A strand glutamate of the target, ribonuclease H from Fusobacteriales, lay between two lysines and met both CDR1 and CDR2 of the starting nanobody. All structures and binding outcomes here were computational estimates, and none was measured.

Target: MEEILIYTDGACANNQSKNNRGGYGAILIYKGKEKEIYGGYRNTTNNRMELKAVIEALKSLKRKDIPVKIFSDSAYVVNGITIWINGWIAKGSAKKNPDLWLELYNLKKSFKNISFHKVKGHNGDEYNEIADKLAVKGSDMYDLEEDVEDKNARF

Starting nanobody: QVQLQESGGGLVQAGGSLRLTCALSERISNILPVGWFRQPPGKEREFVASLRWVVGIAHYTDSVKGRFTISRDNAENTLYLQMNSLKTEDTAVYYCAALVPDEDDLFENSIYWGQGTQVTVSS

In sequential numbering, that glutamate was target E34. The nanobody's CDR2 also covered target helix residues I130, K133, L134 and K137, while CDR3 lay against the strands around target Y30. Each mutant was compared with the parent, the best design so far.

## Mutant 1

E108P/N109V replaced two CDR3 residues that grazed target K33. The pair was predicted to weaken binding. No reliable pose emerged, perhaps because proline and branched valine constrained the loop.

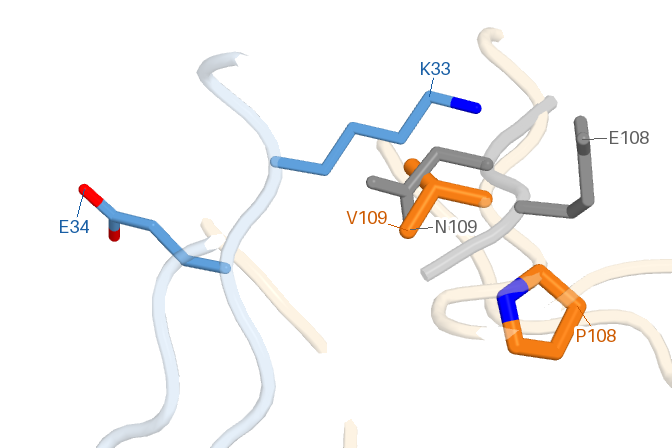
E108P/N109V near target K33 and E34, with old side chains gray, new ones orange and target residues blue. In every panel, a dashed line is a polar contact in that particular model; some don't hold up in repeat predictions, and the text doesn't count them.

## Mutant 2

D105E/L106I altered CDR3, where D105 brushed target K62 and L106 packed against target K35 and L61. Predicted binding was impaired. The pose was uncertain, leaving neither conservative change individually accountable.

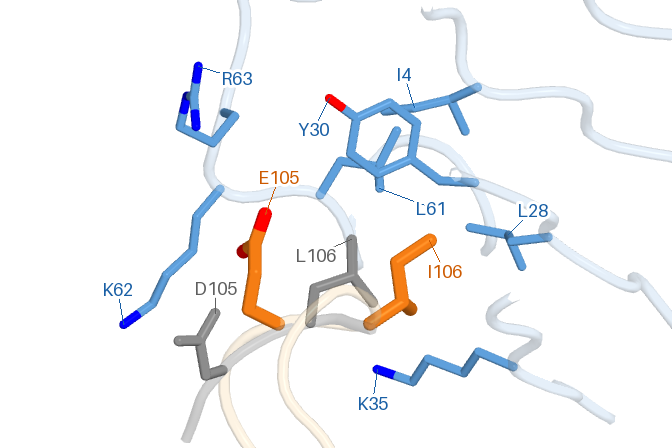
D105E/L106I with target residues including K35, L61 and K62.

## Mutant 3

D105E alone lengthened the acidic side chain beside target K62. It was predicted to weaken binding. Again no dependable pose resulted, which the original light contact did not explain.

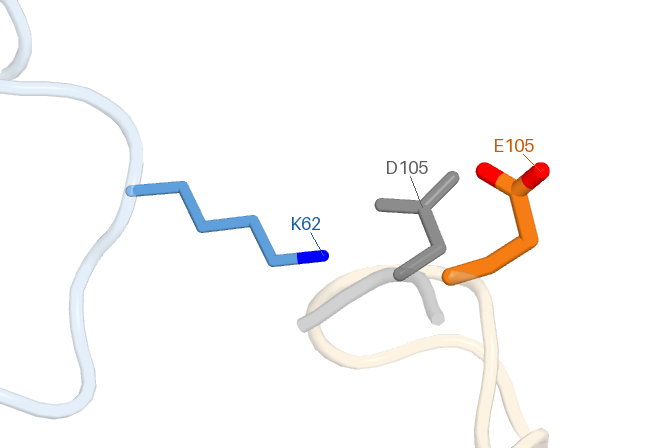
D105E beside target K62.

## Mutant 4

F107Y/N109P changed F107, which nestled among target I4, L28, I29, Y30, K33 and L61, and N109, at the edge of target K33. The changes were predicted to impair binding. Without a trustworthy pose, a hydroxyl in a largely nonpolar patch and a stiffened backbone both remained possible causes.

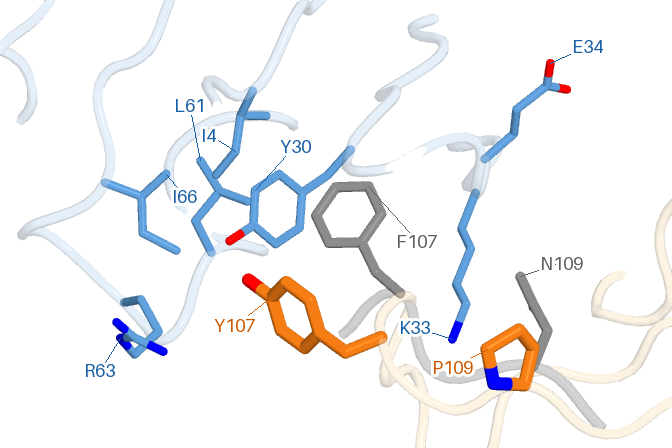
F107Y/N109P overlaid on the earlier pose, near target I4, Y30, K33 and L61.

## Mutant 5

P101V/D105E combined replacement of a CDR3 proline lacking stable target contacts with the change beside target K62. The combination was predicted to strengthen binding and became the parent. V101 grazed target E34, while E105 made no lasting contact. Binder L106 traded target K35 for Y30, and binder F107 picked up target K35. Comparison with mutant 3 pointed to P101V, which may have let the loop settle differently.

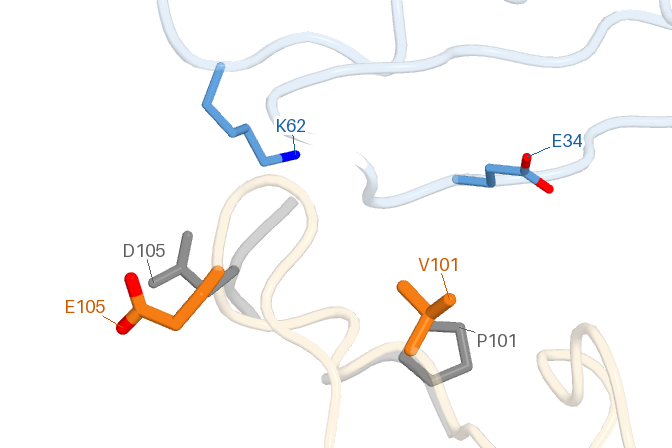
P101V/D105E with target E34 and K62.

## Mutant 6

L32F enlarged a CDR1 leucine resting on target E34, K35 and E36. Binding was predicted to weaken. The mutant could not be placed confidently; the ring may have been too bulky against this strand.

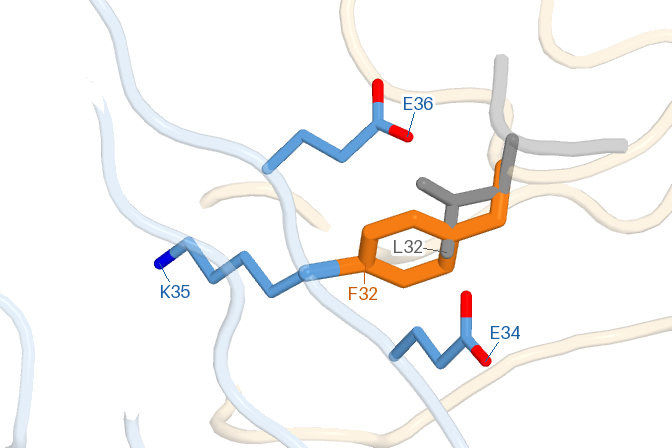
L32F against target E34, K35 and E36.

## Mutant 7

P33A removed a CDR1 proline with no persistent target contact. This change was predicted to improve binding greatly and was carried forward. A33 made no steady contact either, but binder N109 gained a hydrogen bond to the target E34 backbone. Binder F107 shifted from target I4 and L61 toward I29 and E34, and binder L32 left target K35. The benefit was probably indirect, through altered loop geometry.

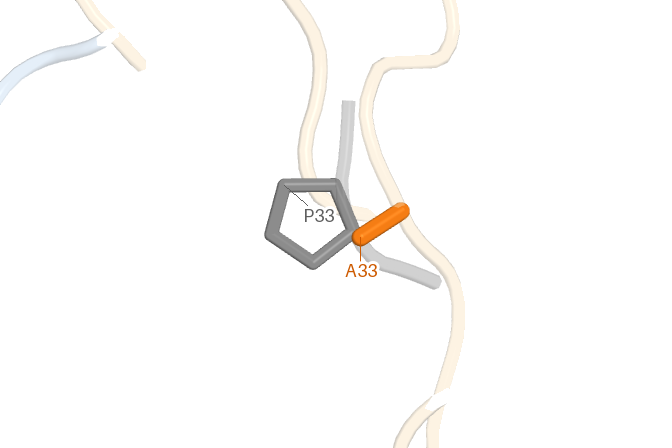
P33A, with no target residue close enough to be drawn.

## Mutant 8

R52Y/H59N changed two CDR2 residues: R52 formed salt bridges with target E34 and E36 and packed on I130, while H59 hydrogen-bonded to target E126. Together they were predicted to impair binding. Y52 retained target I130 and hydrogen-bonded to E34, but N59 lost its partner. Removing the positive charge beside the glutamates was a likely cost.

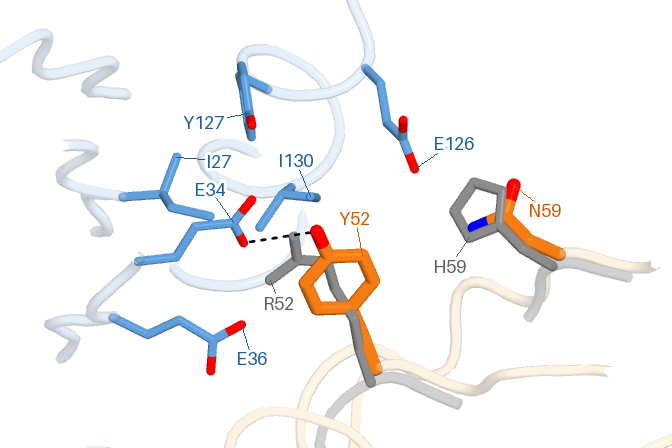
R52Y/H59N with target residues including E34, E36, E126 and I130.

## Mutant 9

E108K/N109V replaced E108, which skimmed target K33, and N109, which now packed on that lysine and bonded to the target E34 backbone. The prediction was for weaker binding. K108 found no stable contact, and V109 only grazed target E34. Binder F107 regained target L61, while binder L106 lost target Y30. Valine's inability to form a side-chain hydrogen bond may have contributed.

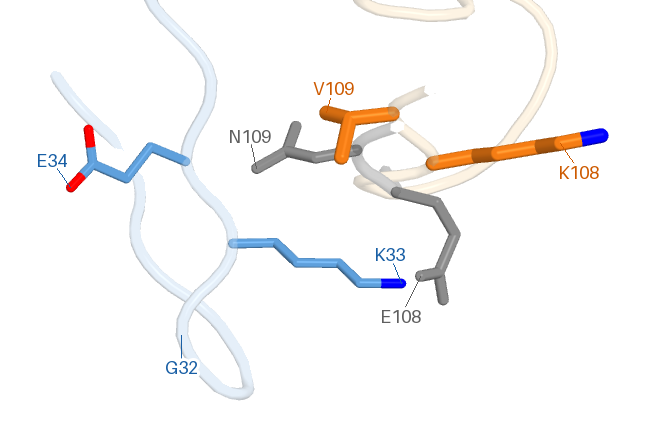
E108K/N109V near target G32, K33 and E34.

## Mutant 10

R52Y/N109T altered the arginine paired with target E34 and E36 and the asparagine bonded to the target E34 backbone. This mutant was predicted to weaken binding. Y52 again hydrogen-bonded to target E34 and packed on I130, while T109 kept only the packing on target K33. Loss of the salt bridges, the backbone bond or both could explain the result.

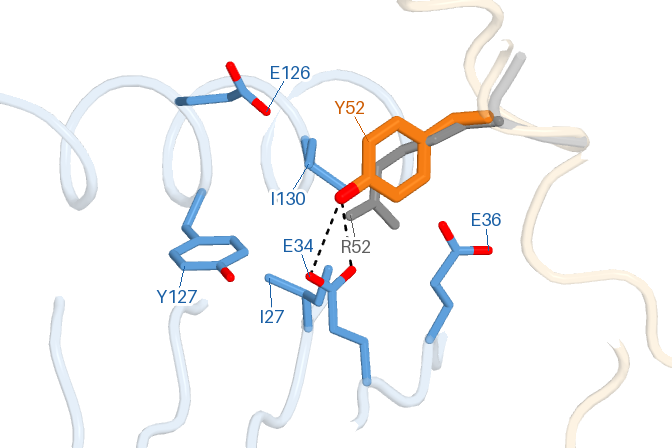
R52Y with target residues including E34, E36 and I130.

## Mutant 11

H59Q exchanged the histidine hydrogen-bonded to target E126. Predicted binding was essentially unchanged, and the parent was retained. Glutamine preserved the bond, apparently serving as an equivalent donor.

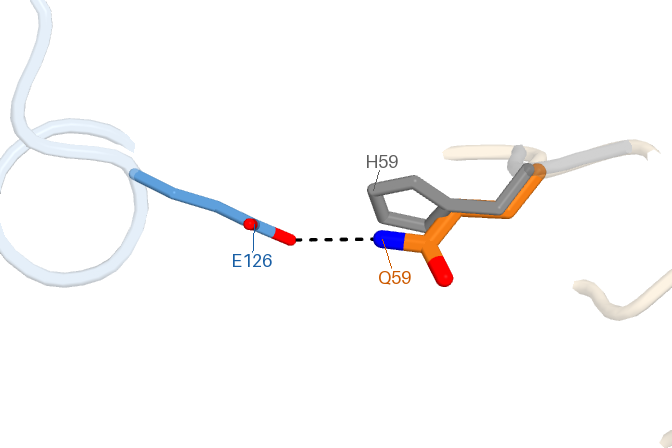
H59Q beside target E126.

## Mutant 12

L32D introduced an acid where leucine packed on target E34 and E36. It was predicted to impair binding severely. No credible pose was found, consistent with repulsion from the glutamates and lost nonpolar packing.

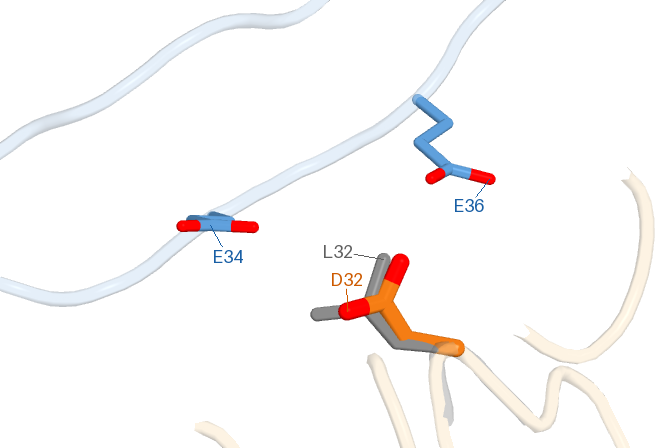
L32D superimposed on the earlier pose, beside target E34 and E36.

## Mutant 13

N109S shortened the residue contacting target K33 and the E34 backbone. On its own, the change was predicted to weaken binding. S109 merely brushed target K33, and binder F107 swapped target I29 for I4. A new salt bridge from binder E108 to target K33 did not compensate. Serine, like threonine, was probably too short to hold the backbone bond.

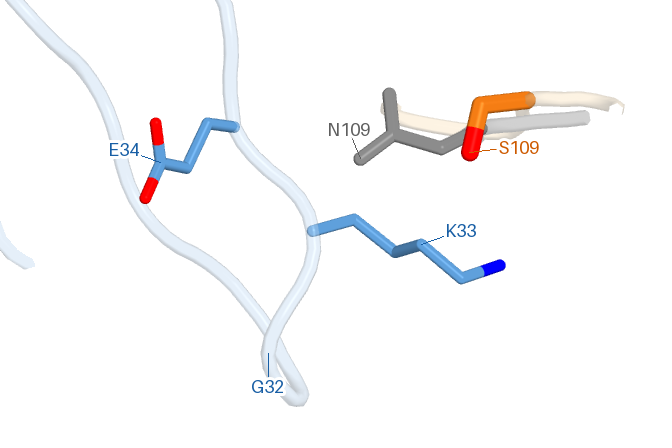
N109S near target G32, K33 and E34.

## Mutant 14

L32I/D104Y changed the leucine on target E34 and E36 and a CDR3 aspartate then in faint contact with target K62. Binding was predicted to be impaired. I32 kept only target E34, while Y104 packed on target K35 and formed a backbone hydrogen bond with it. Binder E105 reached target K62, and binder L106 lost target Y30. The lost packing may have outweighed the gains, though neither change was isolated.

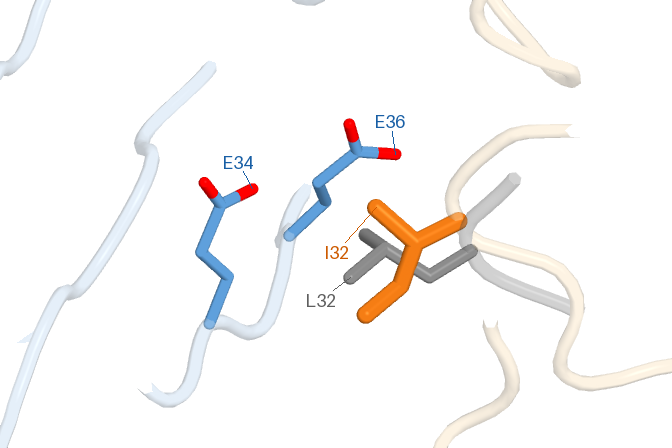
L32I beside target E34 and E36.

## Mutant 15

H59L/L106I replaced the histidine bonded to target E126 and the leucine then packed on target I4, Y30 and R63. The pair was predicted to strengthen binding and was kept. L59 had no stable contact, whereas I106 packed on target Y30 and I66. Binder E105 reached target R63, and binder F107 recovered target L61. Isoleucine may have suited the remodelled loop better than it did in mutant 2, but its contribution could not be separated from that of H59L.

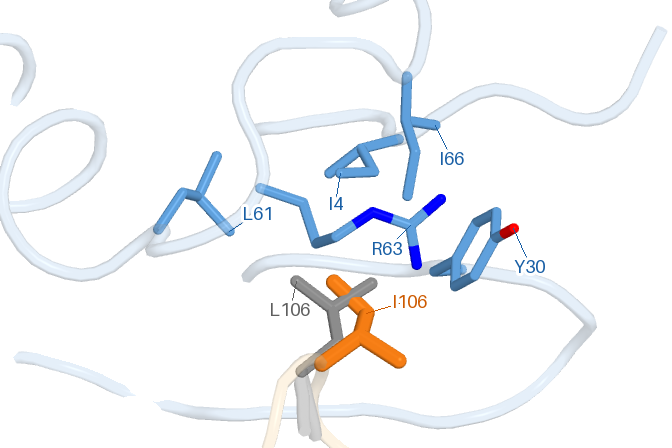
L106I with target I4, Y30, L61, R63 and I66.

## Final design and target preferences

The best design carried P33A/H59L/P101V/D105E/L106I. It had a confidently modelled interface and was predicted to bind far more strongly than the starting nanobody.

Final nanobody: QVQLQESGGGLVQAGGSLRLTCALSERISNILAVGWFRQPPGKEREFVASLRWVVGIALYTDSVKGRFTISRDNAENTLYLQMNSLKTEDTAVYYCAALVVDEDEIFENSIYWGQGTQVTVSS

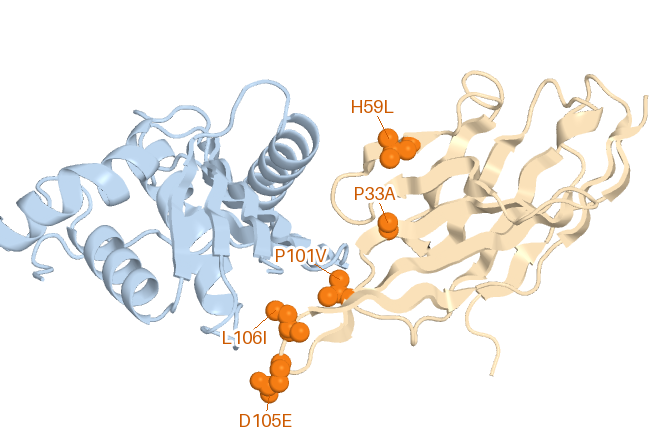
The final complex, with the target pale blue, the binder pale orange and changed side chains as orange spheres.

The predictions favored binder R52 opposite target E34 and E36, L32 packed against the same glutamates, and N109 reaching the target E34 backbone. Nonpolar binder residues I106 and F107 covered the patch around target Y30, L61 and I66. Binder V54, V55 and I57 packed around target K133 and L134, although they were never varied. Alanine at binder position 33 and valine at 101 were preferred to proline, probably for loop shape, while the hydrogen bond to target E126 appeared dispensable.

The predictions argued against an aromatic or, especially, an acidic side chain at binder position 32, and against serine at 109. Tyrosine at 52 or 107 and other replacements at 109 were also disfavored, but only in combination with other changes.